Biochemist: Our target is regulator of G-protein signaling 3 (RGS3), possibly just one domain of it, and the binder is a nanobody. How does the starting design sit? Residues are numbered sequentially along each chain.
Target, RGS3: MKNRLTFLRKRNESPGSNPSCKLDKAMKSVKPTPEEALRWGESLDKLLVHKYGLAAFRAFLRTEFSEENLEFWLACEDYKKIKSQSKMASKAKKIFSEYIAIQSCKEVNLDSYTREHTKENLQNITCSCFDLAQKRIYGLMEKDSYPRFLRSELYVDLVNQKKPNSMSASSS
Starting nanobody: QVQLQESGGGLVQAGGSLRLSCVASGRSLGFFRVVWFRQAPGKERKFVAAIRGEQTSYAESVKGRFTISRDNAKNTVHLQMNSLKPEDTAVYYCHSTLAGSIGTYWGKGTQVTVSS

Modelled complex:
Amino acid sequence: MKNRLTFLRKRNESPGSNPSCKLDKAMKSVKPTPEEALRWGESLDKLLVHKYGLAAFRAFLRTEFSEENLEFWLACEDYKKIKSQSKMASKAKKIFSEYIAIQSCKEVNLDSYTREHTKENLQNITCSCFDLAQKRIYGLMEKDSYPRFLRSELYVDLVNQKKPNSMSASSS
Amino acid sequence: QVQLQESGGGLVQAGGSLRLSCVASGRSLGFFRVVWFRQAPGKERKFVAAIRGEQTSYAESVKGRFTISRDNAKNTVHLQMNSLKPEDTAVYYCHSTLAGSIGTYWGKGTQVTVSS
């Protein structure tokens, strides 16, 4: 998780910048092939596990003011790796206050049941405290922003970039 | 049950102004994200502006000309469009995932036509 947050911060500079421009600056040396980009269309999972794909999706979500969904999902992935009970308890409270509490600055859109279920889990903190909320937010991205990302200029340009089929000598 | 309805579109000369409204019924908009998209004929829907709480974001092509705002008392989000250009001609849609719902919602759209 920490490496993914560091990676995302390198690509997500100040708000207001063109998302394609930010992505190019952050990932200039690691641009995907069209075939790699095409695979991201097979599932959200394939998009999220790819370094450039994750960066591209974050850039897209930022343009729709929905970056908090991905940030929450990634925070939950990192949370599940915590071994220390005291660090887990501390992190759980931070995630809840930042993403789940009503009117929090990065509040993600959860139904009342999921929000209350998650709040109750904080009484007996485990690695699974956010599993339901995380699944809900994943589903929201999968049904809404992910299909729009696949139709975005950002993604379409990556899939339609010309293949370097005869220019192996200039591939550097 | 849950519906979004756009209004306020029309025909306007370049340089003119329009104010679009997106009214939610069935559920509260609350402080959650509401997005305006627009779609020119034969093209995909493009992001225009978003509001979450009182925080706003704009496509570069509309910055300084468009202002998105929220009126929670009326369960409504507005898009004030100033200095309109022919390239702003499109069907404008509002989109939200609405408070307390996992579903996604689109309005039927309102036509904006900017003549030169």

Structural biologist: All three CDRs and part of the framework touch the target. In CDR1, binder F32 lies against target E107 and N109, while R33 forms a salt bridge with target D144. In CDR2, binder R52 pairs with target E68, and Q55 and S57 rest on target F65. In CDR3, H95 hydrogen-bonds to target D144, T97 reaches target N109 and L140, and I102 meets target D111. Framework residues F37 and F47 cover target E64. The structures and the verdicts on binding are all computed; no experiment stands behind them.

Biochemist: The first trial joins a CDR2 edit to a CDR3 edit: I51->L + I102->H. What happens?

Structural biologist: The pair is predicted to weaken binding severely, so the reference stays. I51 has only marginal contact with target F65, whereas I102 sits against target D111. The variant can't be placed reliably, so its new contacts are unreadable. Swapping a greasy side chain for polar histidine may be part of the problem, but the two edits aren't separated.

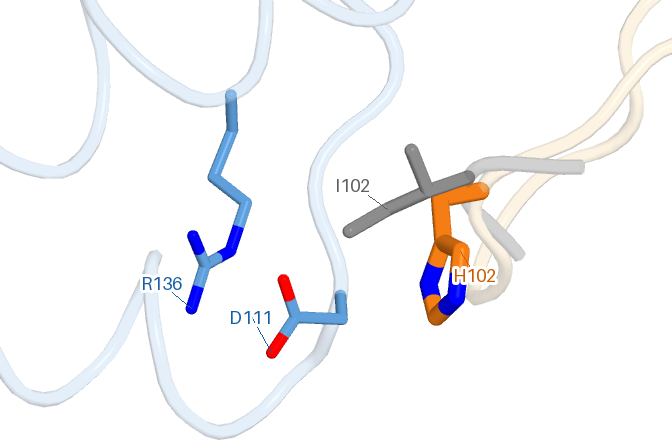
Close-up of I102->H, with the old side chain in gray, the new one in orange and target residues D111 and R136 in blue. Here and below, any dashes link polar atoms that lie close in one sampled model; the text goes by what most predictions agree on, which may be fewer bonds.

Biochemist: Next is a single CDR2 edit, Q55->E. It keeps the side chain's size but adds a negative charge.

Structural biologist: It is inferior by the score, and the reference is kept. E55 still touches target F65, but the pose moves. Binder F47 loses its contacts with target T63 and E64, and R52 no longer packs against target E68. The cost probably comes from those losses around it, since residue 55 keeps its own contact.

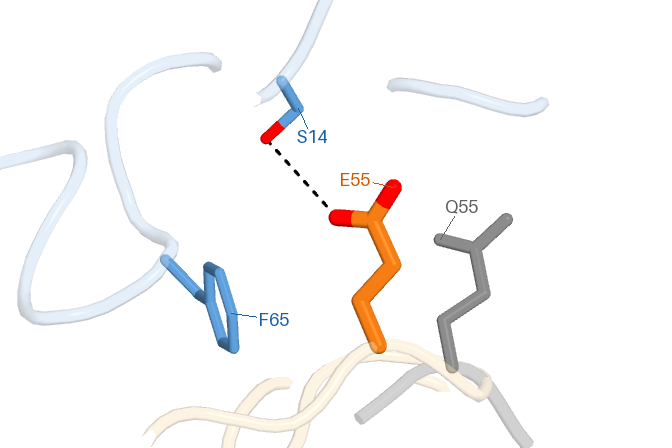
Close-up of Q55->E, with target residues S14 and F65.

Biochemist: Now F31->L in CDR1 + R52->M in CDR2. F31 touches target Q103; R52 has the salt bridge to target E68 and hydrogen bonds to the backbone of target C105 and E107.

Structural biologist: The modelled interaction gets much weaker, and neither edit is adopted. No trustworthy pose comes back. Methionine has no charge to pair with E68, which likely hurts, though F31->L could contribute too.

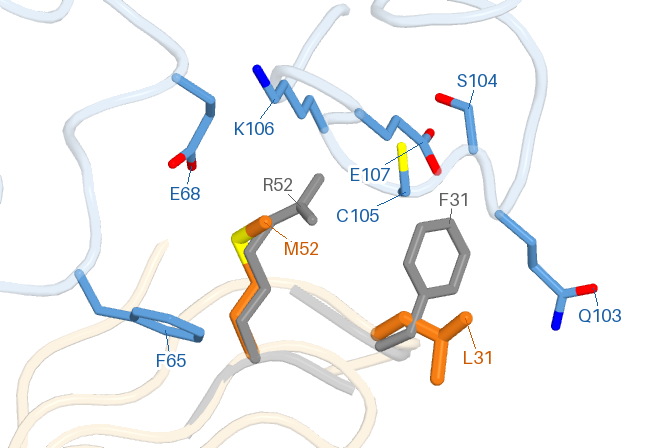
Close-up of R52->M and F31->L, laid onto the earlier design's pose, with target residues F65, E68, Q103, S104, C105, K106 and E107.

Biochemist: Back to position 55 in CDR2, this time with a positive charge: Q55->R.

Structural biologist: This edit is predicted to boost binding, and R55 is carried forward in the new reference. The listed contact is the same before and after, packing against target F65, so the contacts don't explain the gain.

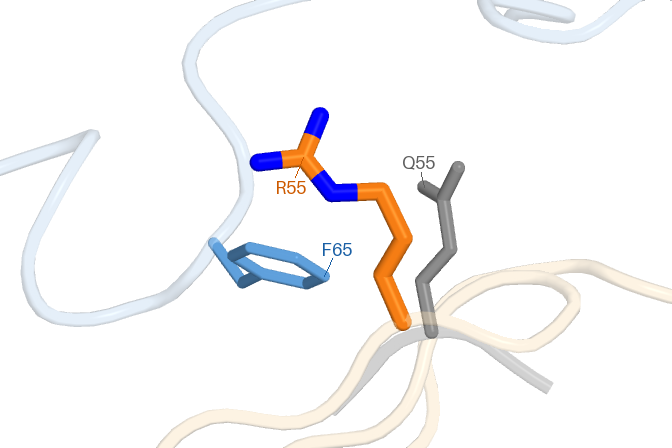
Close-up of Q55->R, with target residue F65.

Biochemist: On that reference, I102->V trims a CDR3 side chain that now lies against target R136.

Structural biologist: It is computed to be neutral, so isoleucine stays. V102 keeps the contact with R136 and adds one with target L110. Both side chains are nonpolar and similar in size, which probably accounts for the small effect.

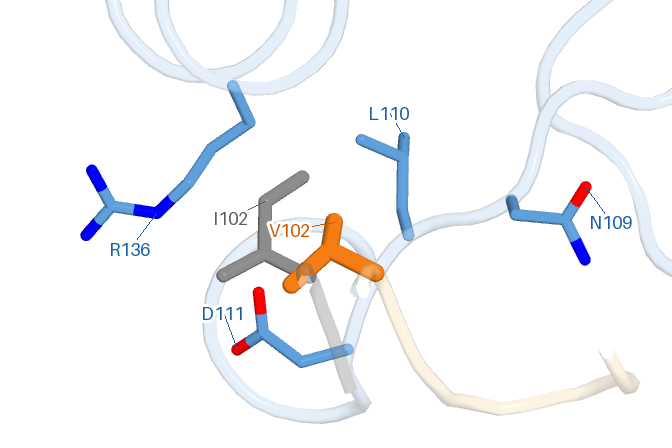
Close-up of I102->V, with target residues N109, L110, D111 and R136.

Biochemist: F32->Y in CDR1 adds a hydroxyl to a ring that packs on target E107, V108 and N109. Does that matter?

Structural biologist: Hardly: predicted binding is about level, and F32 remains. Y32 hydrogen-bonds to target E107 but gives up packing on V108 and N109. Binder R52 also gains a hydrogen bond to the backbone of target F65. The new polar contacts may simply offset the lost packing.

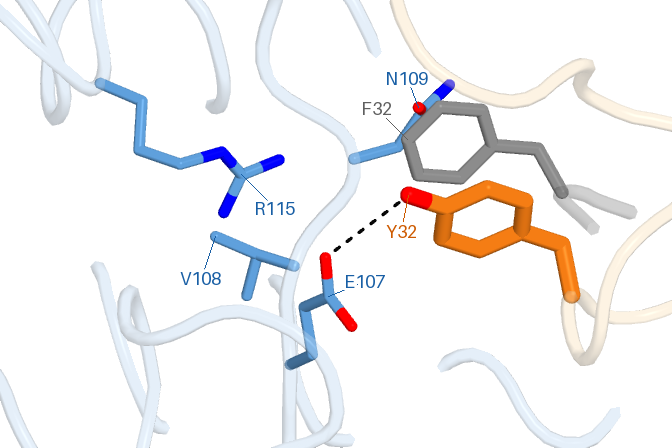
Close-up of F32->Y, with target residues E107, V108, N109 and R115.

Biochemist: Then F32->S in CDR1 + T97->H in CDR3.

Structural biologist: Together they are predicted to diminish binding, so both are dropped. S32 has no lasting contact with the target. H97 actually gains, packing on target N109 and L140 and hydrogen-bonding to target D144. Losing the large aromatic at 32 is the likelier cause, although the trial doesn't isolate it.

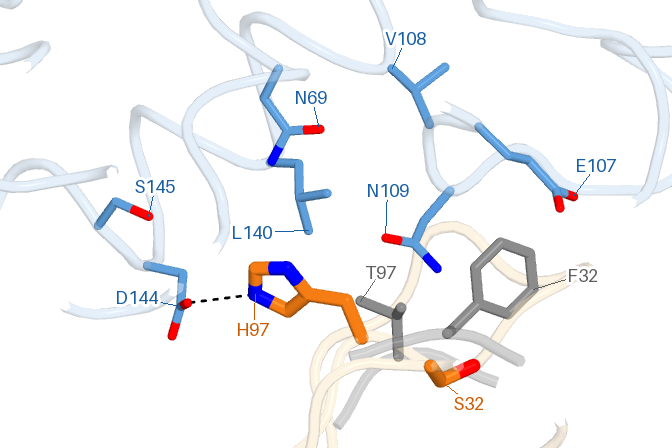
Close-up of T97->H and F32->S, with target residues N69, E107, V108, N109, L140, D144 and S145.

Biochemist: What about F31->P in CDR1 + H95->I in CDR3? H95 hydrogen-bonds to target D144, while F31 has only slight contact with target Q103.

Structural biologist: The combination is computed to be highly unfavorable, and the reference holds. The variant's placement is too uncertain to read. Isoleucine's side chain can't hydrogen-bond to D144, a plausible reason, but the proline may also do harm.

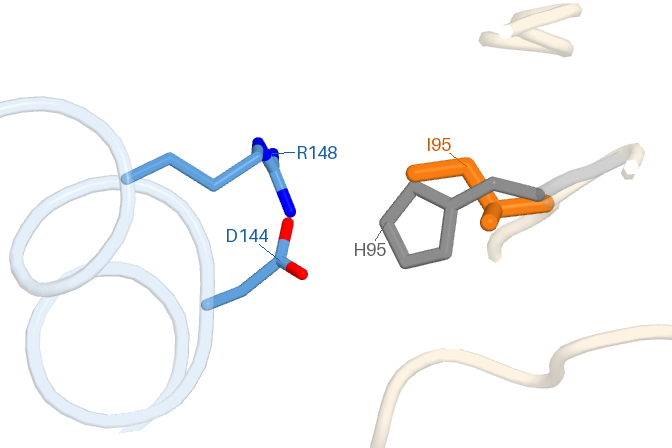
Close-up of H95->I, laid onto the earlier design's pose, with target residues D144 and R148.

Biochemist: R52->L tests the CDR2 arginine by itself.

Structural biologist: Predicted binding drops sharply, and R52 is retained. L52 still packs on target F65, but the salt bridge with target E68 and the hydrogen bond to the backbone of target C105 are gone. With no second edit to share the blame, the lost charge and polarity look like the reason.

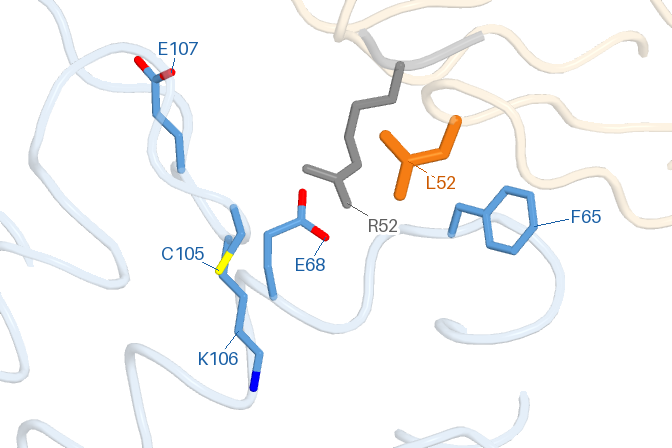
Close-up of R52->L, with target residues F65, E68, C105, K106 and E107.

Biochemist: Now R55->E in CDR2 + T104->S in CDR3. T104 lies against target D144.

Structural biologist: This pair is far inferior by the score, so R55 and T104 both stay. No dependable pose emerges to show what replaces their contacts. Reversing the charge at 55 is the more drastic change and may dominate, but the serine can't be cleared.

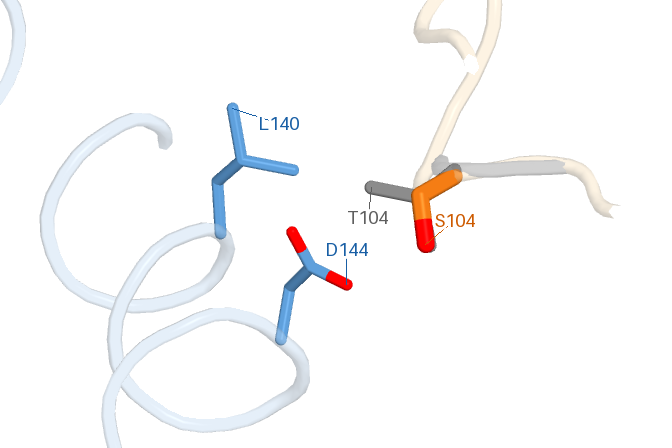
Close-up of T104->S, laid onto the earlier design's pose, with target residues L140 and D144.

Biochemist: R55->N keeps that CDR2 position polar but makes it shorter and neutral.

Structural biologist: It is predicted to weaken binding by a wide margin, and the arginine is kept. N55 touches target K10 as well as F65, and binder S57 picks up target P15. In CDR3, however, T97 lets go of target L140. The extra contacts don't compensate; losing arginine's length and charge may be why.

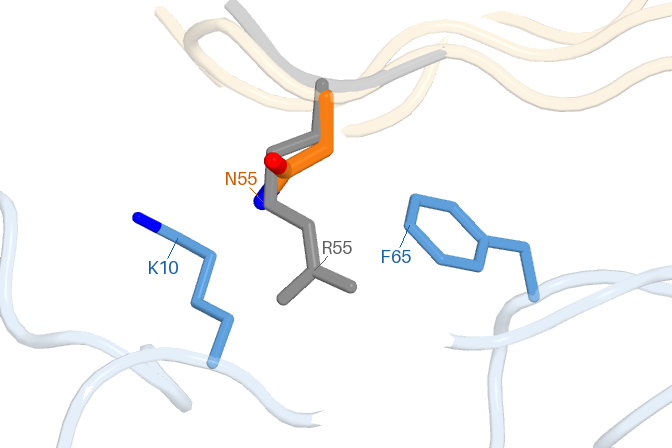
Close-up of R55->N, with the old binder laid onto the new pose and target residues K10 and F65.

Biochemist: And an aromatic there, in R55->F + H95->L?

Structural biologist: The modelled interaction becomes far weaker, so neither edit goes forward. The variant has no reliable pose. Leucine can't make H95's side-chain hydrogen bond to target D144, a likely part of the loss, but R55->F changes at the same time.

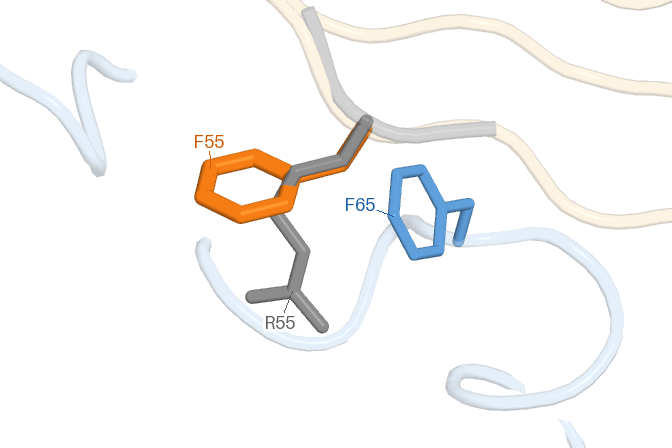
Close-up of R55->F, laid onto the earlier design's pose, with target residue F65.

Biochemist: Next, two CDR2 arginines become aliphatic together: R52->V + R55->I.

Structural biologist: The double edit is computed to be strongly unfavorable, and both arginines stay. V52 holds no steady target contact, so the salt bridge with target E68 is lost. I55 moves from target F65 to L8. Binder F47 gains F65, but R33 loses it, and I102 leaves target R136. Removing the charge at 52 probably matters, though the trial can't divide the damage.

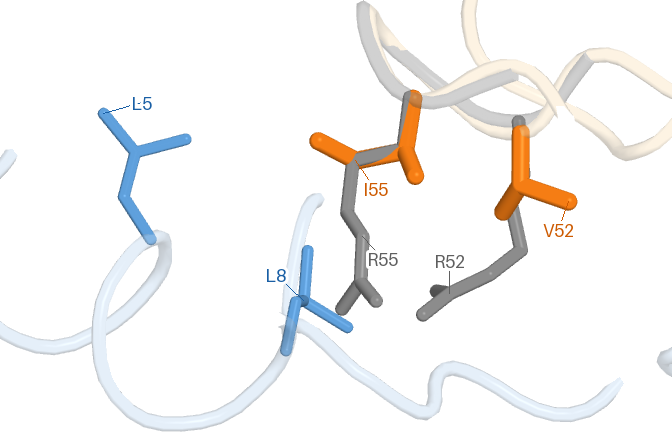
Close-up of R52->V and R55->I, with the old binder laid onto the new pose and target residues L5 and L8.

Biochemist: S57->D in CDR2 + G100->R in CDR3 adds one charge of each sign.

Structural biologist: Together they are superior by the score, and both enter the reference. D57 still packs on target F65. R100 now packs on target D111, where glycine made only faint contact, and its backbone hydrogen-bonds to target R136. The pose shifts: R33 bonds to the backbone of target E64, while R52 loses packing on E68 and R55 leaves F65. Arginine's positive charge near D111 is a reasonable explanation, but D57's share is unknown.

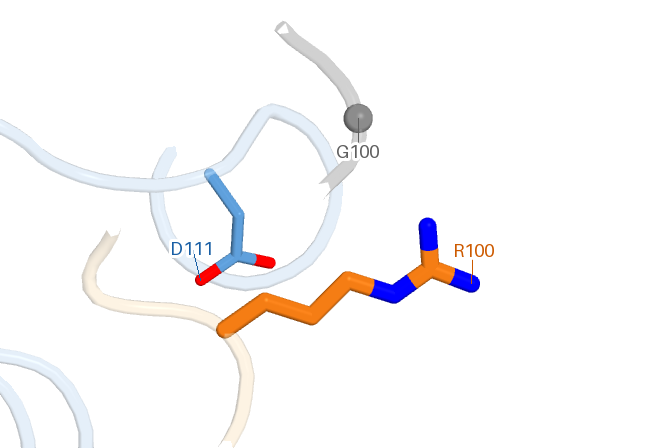
Close-up of G100->R, with the old binder laid onto the new pose and target residue D111.

Biochemist: Two neighbors in CDR3 change next: S101->E + I102->L.

Structural biologist: This pair is predicted to strengthen binding, so E101 and L102 join the reference. Residue 101 has no steady target contact before or after. Residue 102 moves from target K143 to R136 and G139, and binder R33 gains a hydrogen bond to the backbone of target F65. The better-placed nonpolar contact may help, but the edits aren't tested apart.

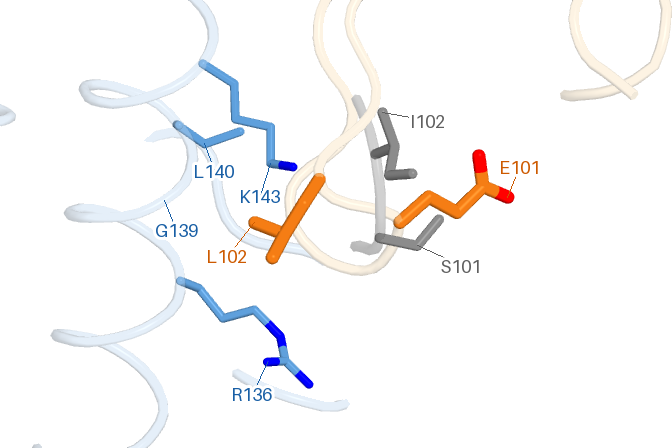
Close-up of I102->L and S101->E, with target residues R136, G139, L140 and K143.

Biochemist: T97->Y puts a large aromatic in CDR3, where T97 packs on target D144 and its backbone bonds to target N109.

Structural biologist: The predicted binding is essentially unchanged, so threonine stays. Y97 keeps the backbone bond, adds a hydrogen bond to the backbone of target G139 and packs on L140. Meanwhile R33 loses its bonds to target F65 and N109, and L102 leaves G139. Gains and losses seem to cancel.

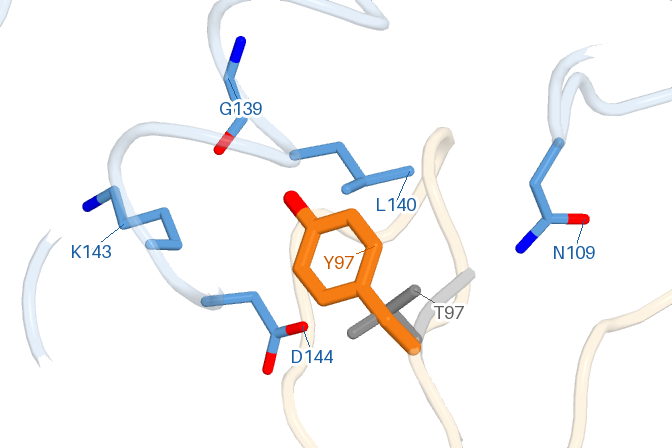
Close-up of T97->Y, with target residues N109, G139, L140, K143 and D144.

Biochemist: So which design finishes on top, and how does it compare with the start?

Structural biologist: The reference from the S101->E + I102->L trial does. It carries Q55->R, S57->D, G100->R, S101->E and I102->L, and its predicted binding is far better than the starting design's.
Final nanobody: QVQLQESGGGLVQAGGSLRLSCVASGRSLGFFRVVWFRQAPGKERKFVAAIRGERTDYAESVKGRFTISRDNAKNTVHLQMNSLKPEDTAVYYCHSTLARELGTYWGKGTQVTVSS

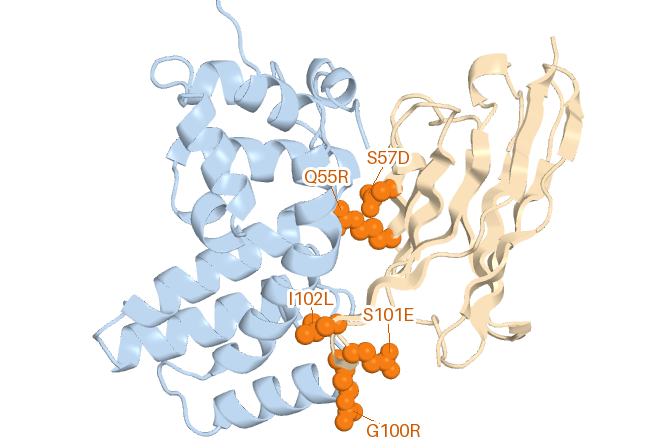
The whole final complex, with the target in pale blue, the binder in pale orange and the side chains that differ from the start as orange spheres.

Biochemist: What does this target want from a binder, then?

Structural biologist: The predictions favor arginine at 52, facing target E68. Leucine alone is costly there, and the trials containing methionine or valine agree. At 55 they favor arginine over glutamine, and glutamate or asparagine should be avoided, even though the contacts don't show why. At 32, a large aromatic suits the surface by target N109: phenylalanine and tyrosine score alike, while serine appears only in a losing pair. H95 is best kept for its hydrogen bond to target D144, as both trials with a greasy replacement fare badly, though each has a partner edit. Position 102 suits a nonpolar side chain near target R136; leucine is in the best design, but its own contribution is unproven. Arginine at 100, beside target D111, is promising with the same doubt, as are D57 and E101. Position 97 tolerates threonine or tyrosine. Above all, the predictions warn against giving up the charged and polar partners of E68 and D144 for greasy side chains.